The site in question on ribonuclease VapC9 poses a problem of mixed chemistry. Its helices expose hydrophobic and aromatic side chains, while lysines line the edges, so a binder has to cover a greasy patch without leaving the neighboring charges stranded. The binder here is a nanobody, numbered sequentially along its chain rather than by an antibody scheme. All structures and effects on binding come from computational prediction, not measurement.

Target: MKKILLDANFLLLPFESKLDLFGEIERIVGEPHSFFTTKSVKLELERFADLKNKKAVAAGCALSYLLPKIALIEDAGYADDSLFALAKKEKFIVCTNDAGLRSRLRAEKIPTIIMRNHKLALL

Starting nanobody: QVQLQESGGGLVQAGGSLRLSCTVSGRSLSDSTVGWFRQAAGKGREFVAAMVPRYDYTYHTDSVKGRFTISKDSAKNTMYLQMNSLKPEDTAVYYCAHGDEFDFGTDNEEYLNWGQGTQVTVSS

Computed backbone of the complex, before any changes:
């Protein structure tokens, strides 16, 4: 069972484009898997939802539609640090486009899913 | 061609309720963002509430939170605004507005098509 860990920006993708996030991840992973995110990512989305812009609406959609469909891991601190710490401790595939988090994950040889040219890719 | 038809406006006493309807033709609600704006006499058009029906997500301006509820009837391709605890300051022409599913927001410019408006008058 593969464990897929999603950052905040990945949870926004379905509402900023016509990306079938879960379907595309299923296609590139190709084996049984489960979706996860963290309490700190949820809090980040809640902060986005308090803004007065299109990102706020996208975050609201993610909170109401996507979050109920994925497992929530309790954590503390900043989202990127917590995602990295979890991925070091357990075998997660991390979904992120953040350059800093990607660099940290690569250094630890943790598999990563990115968005490139409107498609998802497993690194 | 997308067309919007509002109904349900009228005169009501302060504290009362009204239900506005917006029927969309030419496009499915599931492919849309639909919202309500209002314009009081001598004022600019301001955002009230909107819905992204595909994700069953609604959002409101602060002044109507807890009093106004947005809902849909997909079979009738219609969106509703239930307005409770109405106040004289809610008096305005209410406009239904439509955009595609990624044209959501709170600004007039986010919406492509507009109804002709329905008058809501709340007396003291």
């Amino acid at each position: 069972m593969k464990k897929i860990l999603l950052d905040a920006n990945f949870l926004l993708l379905p509402f900023e484009s016509k990306l079938d996030l879960f379907g595309e991840i299923e296609r590139i992973v190709g084996e049984p898997h489960s979706f996860f995110t963290t309490k700190s990512v949820k809090l980040e989305l809640e902060r986005f939802a308090d803004l007065k812009n299109k990102k706020a609406v996208a975050a609201g959609c993610a909170l109401s539609y996507l979050l109920p469909k994925i497992a929530l891991i309790e954590d503390a601190g900043y989202a990127d640090d917590s995602l990295f710490a979890l991925a070091k401790k357990e075998k997660f595939i991390v979904c992120t486009n953040d350059a800093g988090l990607r660099s940290r994950l690569r250094a630890e040889k943790i598999p990563t899913i990115i968005m490139r040219n409107h498609k998802l890719a497993l690194l | 061609q997308v067309q919007l038809q509002e109904s349900g406006g009228g005169l009501v006493q302060a504290g009362g309720s009204l239900r506005l309807s917006c029927t969309v033709s030419g496009r499915s609600l599931s492919d849309s963002t639909v919202g309500w704006f209002r314009q009081a006499a001598g004022k600019g058009r301001e955002f009230v509430a909107a819905m992204v029906p595909r994700y069953d997500y609604t959002y409101h301006t602060d002044s109507v939170k807890g009093r106004f509820t947005i809902s849909k009837d997909s079979a009738k391709n219609t969106m509703y605004l239930q307005m409770n605890s109405l106040k004289p300051e809610d008096t305005a022409v209410y406009y239904c507005a439509h955009g595609d599913e990624f044209d959501f927001g709170t600004d007039n410019e986010e919406y492509l098509n507009w109804g002709q408006g329905t008058q809501v008058t709340v007396s003291s």

At the start, the nanobody's CDR2 lies against target F15, V57, G60, C61 and Y65. Its CDR3 reaches target F15 through K18, along with K54, V57 and A58, and framework D62 forms a salt bridge with target K52. Mutations are always in the nanobody, and each variant is compared with the reference, the best design so far.

## Variant 1: Y57, F102, D103

What do Y57→L, F102→L and D103→A do together? Y57 covers target V57, G60 and C61. F102 rests on target F15 through K18 and makes a backbone hydrogen bond to target K54, which D103 only grazes.

Result: The combination is predicted to be strongly deleterious, with no reliable binding pose. Losing two rings at once may leave too little surface covered.

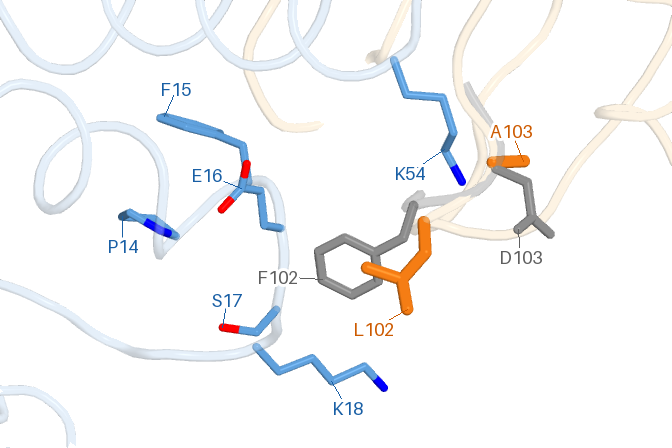
F102→L and D103→A laid onto the reference pose near target F15, K18 and K54, with old side chains gray, new ones orange and target residues blue. Dashes in these pictures mark polar contacts in a single prediction; some don't hold up in repeat predictions, and the text doesn't count them.

## Variant 2: Y59, G105, E110

How do Y59→L, G105→D and E110→Y fare? Y59 packs against target V57, G105 brushes it, and E110 forms a salt bridge with target K54.

Result: These mutations are predicted to be highly deleterious, and the complex becomes uncertain. Tyrosine cannot supply the salt bridge, and aspartate may sit poorly beside a hydrophobic valine.

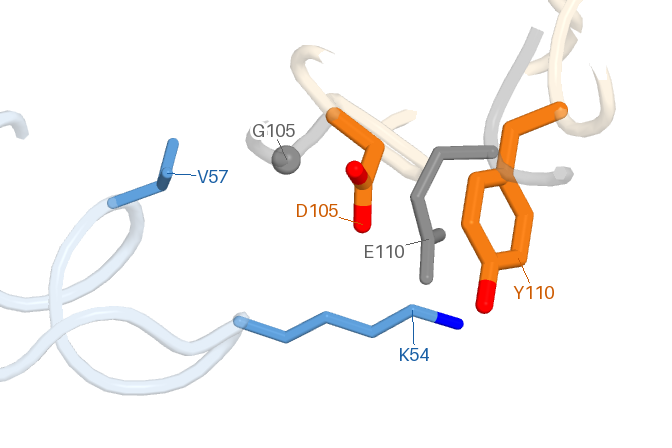
G105→D and E110→Y with target K54 and V57.

## Variant 3: Y57, D103, F104

What happens with Y57→I, D103→A and F104→Y? Y57 lies across target V57, G60 and C61, D103 skims target K54, and F104 contacts target K54, V57 and A58.

Result: A large deleterious effect is predicted, without a dependable pose. Like variant 1, this loses the ring at 57 and the acid at 103, so either could be responsible.

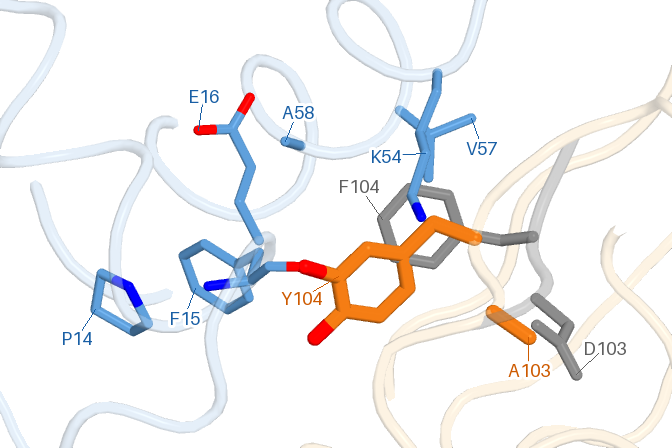
F104→Y and D103→A near target F15, K54, V57 and A58.

## Variant 4: F102, E110

What if F102→L is paired with E110→D? F102 spans target F15 through K18 and bonds to target K54 through the backbone, while E110 both packs and pairs with that lysine.

Result: The pair is predicted to be beneficial and becomes the reference. L102 still touches target F15, S17 and K18, D110 keeps the salt bridge, and the backbone hydrogen bond to target K54 now comes from F104. Smaller side chains may let CDR3 settle differently.

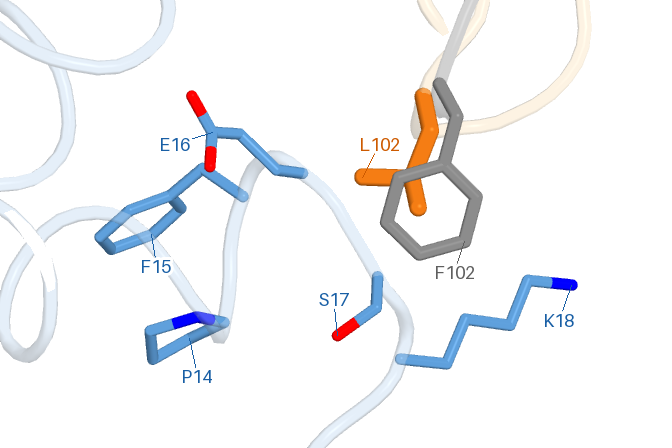
F102→L beside target F15, E16, S17 and K18.

## Variant 5: S28, R54, D110

What comes of S28→T, R54→S and D110→E? S28 in CDR1 has no steady target contact, R54 grazes target Y65, and D110 pairs with target K54.

Result: The set is predicted to be severely deleterious, leaving no credible pose. Glutamate made the salt bridge in the starting design, so the contacts do not explain this.

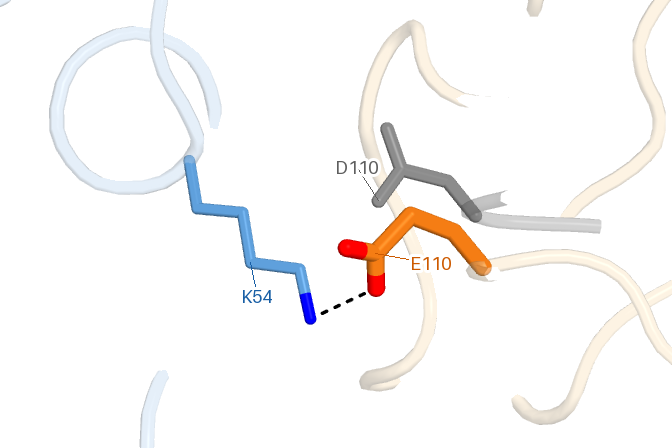
D110→E with target K54.

## Variant 6: V52, Y57, F104

How does the interface respond to V52→L, Y57→T and F104→M? V52 touches target C61, and Y57 covers target V57, G60 and C61. F104 packs against target F15, K54, V57 and A58, besides making its backbone bond.

Result: The prediction is strongly deleterious, and the nanobody cannot be placed confidently. Two flat rings disappear from the hydrophobic patch, a plausible cause.

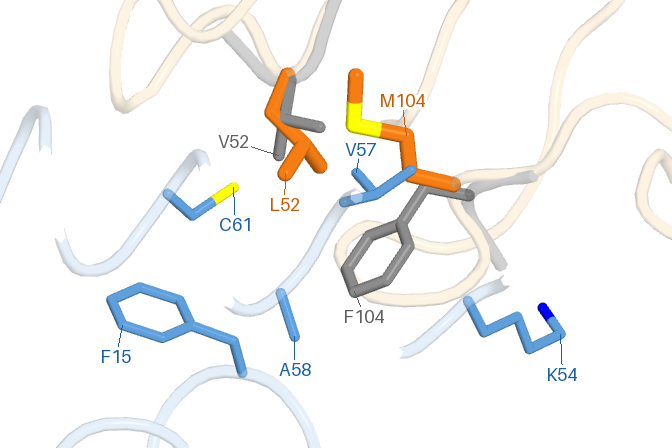
F104→M and V52→L laid onto the reference pose near target F15, V57 and C61.

## Variant 7: R54, F104

What is the effect of R54→P with F104→Y? R54 just reaches target Y65, while F104 sits among target F15, K54, V57 and A58.

Result: This variant is predicted to be deleterious. Y104 hydrogen-bonds to the backbone of target F15 but lacks the backbone bond to target K54. Y57 gains target S64 and Y65, and E101 gains target K18. However, V52 and Y55 lose target C61, and L102 loses target F15, suggesting a shift that costs hydrophobic packing.

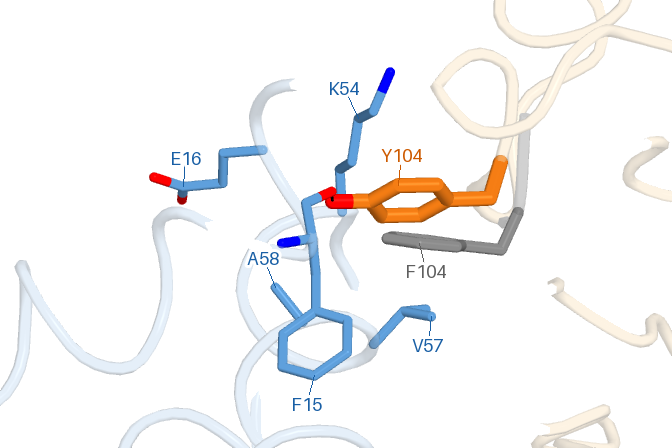
F104→Y among target F15, K54, V57 and A58.

## Variant 8: T33, L102, D110

What if T33→A accompanies the reversions L102→F and D110→E? T33 makes no lasting target contact, L102 touches target F15, S17 and K18, and D110 pairs with target K54.

Result: Together they are predicted to be deleterious. F102 and E110 recover their original contacts, but F104 loses target F15 and its backbone bond to target K54. Those contacts may matter more than the ones regained.

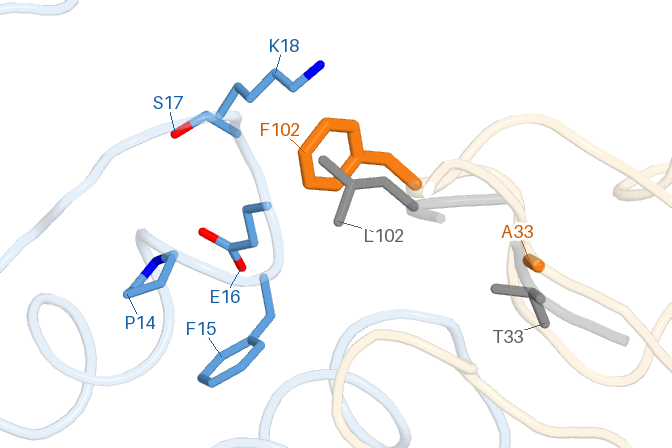
L102→F and T33→A with target F15 through K18.

## Variant 9: Y57, L102

How do two phenylalanines, Y57→F and L102→F, behave? Y57 rests on target V57, G60 and C61, and L102 on target F15, S17 and K18.

Result: A deleterious effect is predicted, though the pose survives. F57 keeps the tyrosine's contacts, while F102 touches only target F15 and K18. F104 again loses its backbone bond, hinting that bulk at 102 disturbs the loop.

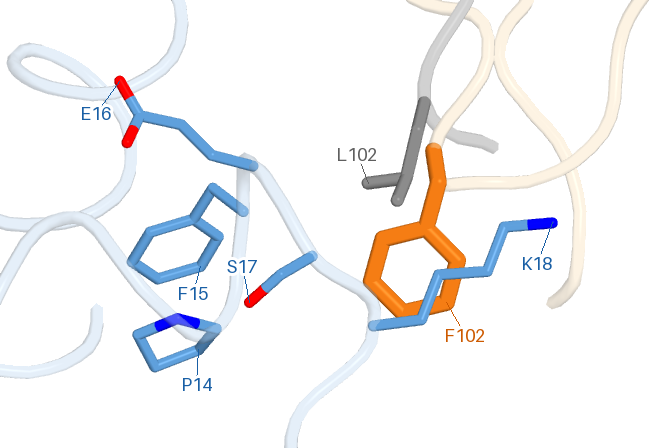
L102→F near target F15, S17 and K18.

## Variant 10: V52, F104

What follows from V52→T and F104→Y? V52 meets target C61, and F104 meets target F15, K54, V57 and A58.

Result: The pair is predicted to be highly deleterious, and no convincing complex emerges. Y104 allowed a pose in variant 7, so suspicion falls on the polar threonine in a nonpolar contact.

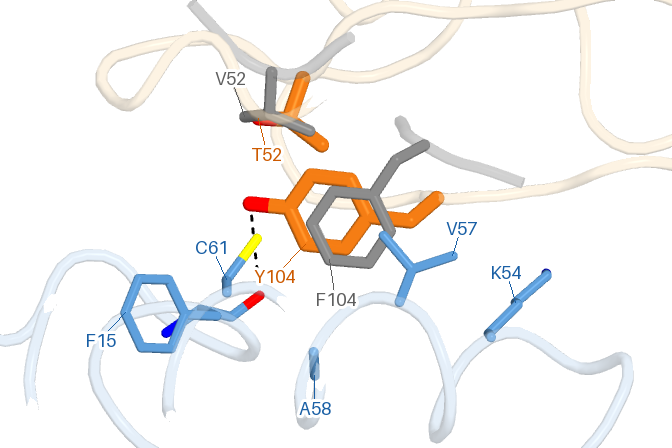
F104→Y and V52→T with target F15, K54, V57 and C61.

## Variant 11: L102, D110

What do L102→M and D110→P change? L102 lies against target F15, S17 and K18, and D110 balances the charge of target K54.

Result: They are predicted to be deleterious. M102 touches target F15 and K18 and takes the backbone bond to target K54 from F104. P110 has no steady contact, and the missing salt bridge probably contributes.

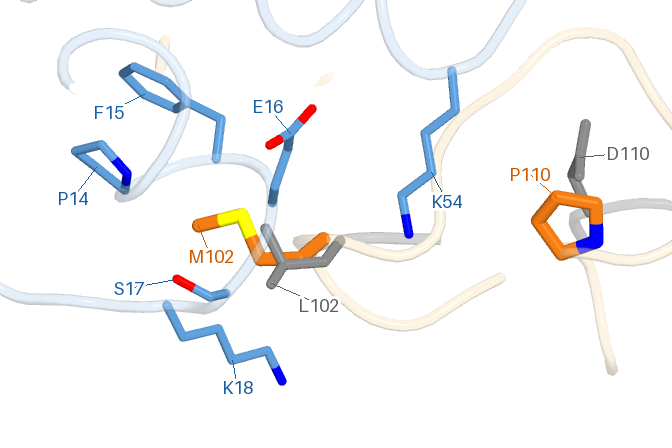
L102→M and D110→P near target F15, K18 and K54.

## Variant 12: Y55, Y59

How does CDR2 take Y55→W and Y59→R? Y55 nestles against target F15, C61 and Y65, and Y59 against target V57.

Result: The change is predicted to be severely deleterious, with no trustworthy pose. Tryptophan may be too large, or arginine may suit a lysine-edged site poorly.

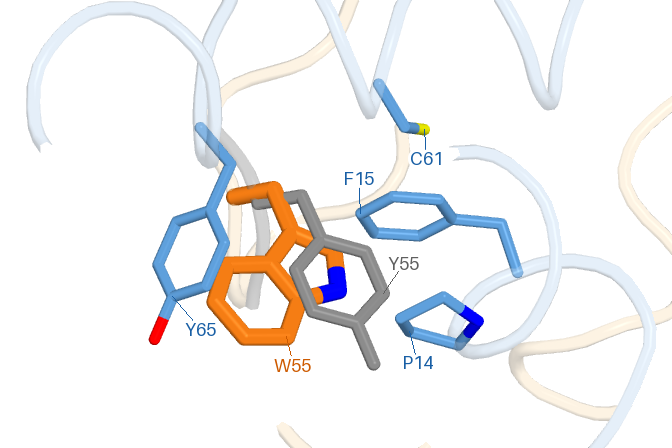
Y55→W laid onto the reference pose by target F15, C61 and Y65.

## Variant 13: P53, E101, F104

What about P53→V, E101→V and F104→Y? Neither P53 nor E101 contacts the target steadily, while F104 packs on target F15, K54, V57 and A58.

Result: The trio is predicted to be beneficial and is carried forward as the reference. Y104 hydrogen-bonds to the backbone of target F15 while retaining the backbone bond to target K54. V101 packs against target K18, presumably along its hydrocarbon stem, L102 adds target E16, and V53 stays off the target. Given the earlier Y104 variants, any advantage of tyrosine seems to depend on its surroundings.

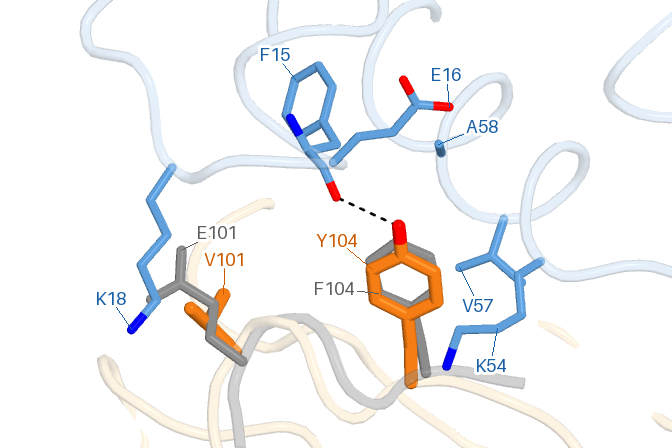
F104→Y and E101→V with target F15, K18, K54 and V57.

## Variant 14: Y104, D110

What happens under Y104→V and D110→W? Y104 hydrogen-bonds to target F15 and K54 and packs on target V57, and D110 pairs with target K54.

Result: The effect is predicted to be strongly deleterious, and the pose is no longer reliable. The ring, hydroxyl and negative charge all vanish, likely loosening CDR3's hold.

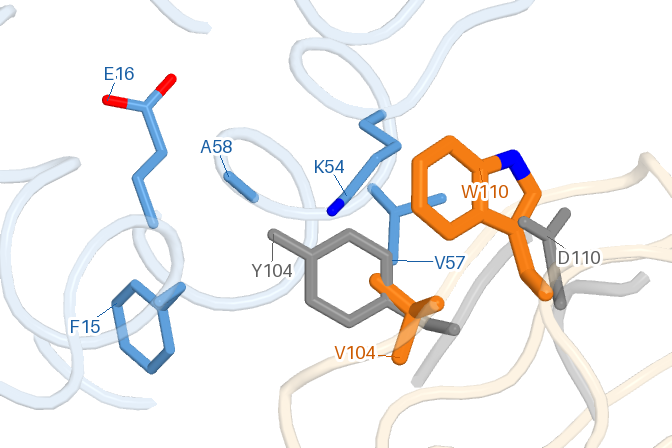
Y104→V and D110→W near target F15, K54 and V57.

## Variant 15: Y55, Y59, Y104

How do Y55→M, Y59→M and Y104→L compare with the tyrosines? Y55 touches target F15, C61 and Y65, Y59 touches target V57, and Y104 links target F15, K54 and V57.

Result: These replacements are predicted to be highly deleterious, leaving the binding mode unresolved. Hydrophobicity alone apparently cannot replace the rings' shape and hydrogen bonding.

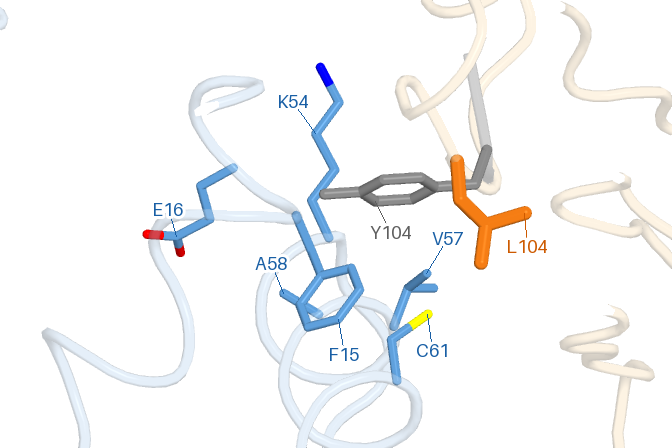
Y104→L among target F15, K54, V57 and A58.

## Variant 16: Y57, V101

What do Y57→K and V101→I bring? Y57 covers target V57, G60 and C61, and V101 leans on target K18.

Result: A large deleterious effect is predicted, with no clear placement of the nanobody. Putting a charge on the nonpolar patch is a likelier cause than the conservative isoleucine.

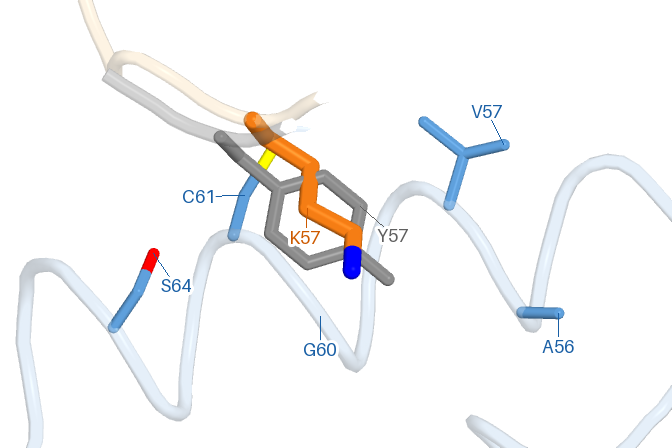
Y57→K beside target V57, G60 and C61.

## Variant 17: S28, R54

What does S28→T do alongside R54→P? S28 has no steady contact, and R54 brushes target Y65.

Result: The pair is predicted to be beneficial and becomes the reference. T28 remains off the target and P54 still only brushes target Y65, so their contacts do not explain the gain. Both appeared earlier in deleterious combinations, which suggests that context matters.

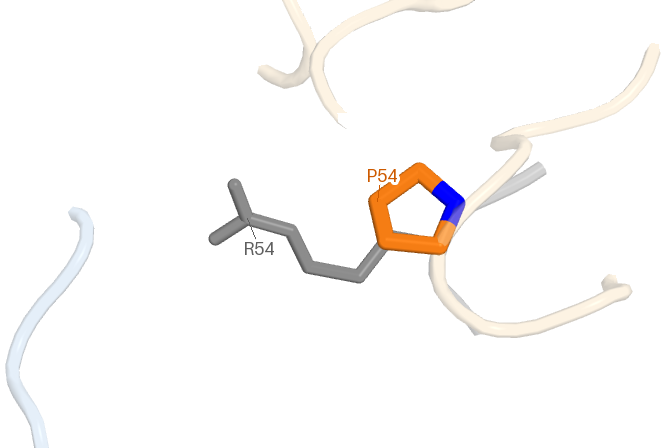
R54→P, with no target residue close enough to draw.

## What VapC9 wants

Variant 17 is the best design overall, with a confidently modelled interface and predicted binding far better than the start. It carries S28→T, P53→V, R54→P, E101→V, F102→L, F104→Y and E110→D.

Final nanobody: QVQLQESGGGLVQAGGSLRLSCTVSGRTLSDSTVGWFRQAAGKGREFVAAMVVPYDYTYHTDSVKGRFTISKDSAKNTMYLQMNSLKPEDTAVYYCAHGDVLDYGTDNEDYLNWGQGTQVTVSS

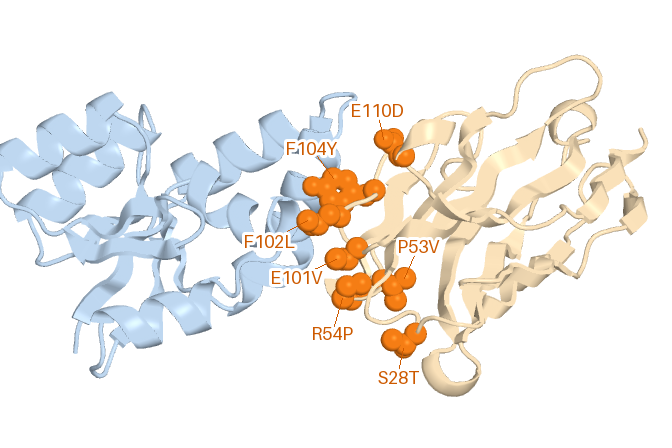
The final complex, with the target pale blue, the nanobody pale orange and side chains that differ from the start as orange spheres.

No mutation was tried alone, so these preferences are inferences. In CDR2, the predictions favor keeping V52 against target C61 and the tyrosines at 55, 57 and 59 over the patch formed by target F15, V57, G60, C61 and Y65. In CDR3, they favor valine at 101 and leucine at 102 by target K18, with an aromatic ring at 104. In this setting that ring is best a tyrosine, whose hydroxyl can reach the backbone of target F15.

Around the edge, the modelled interface pairs acids with the target's lysines: D62 with K52, D100 with K18 and D110 with K54. The predictions argue against replacing the rings at 55, 57, 59 and 104 with nonaromatic side chains, enlarging L102, putting positive charge on the hydrophobic patch, or removing the acid at 110.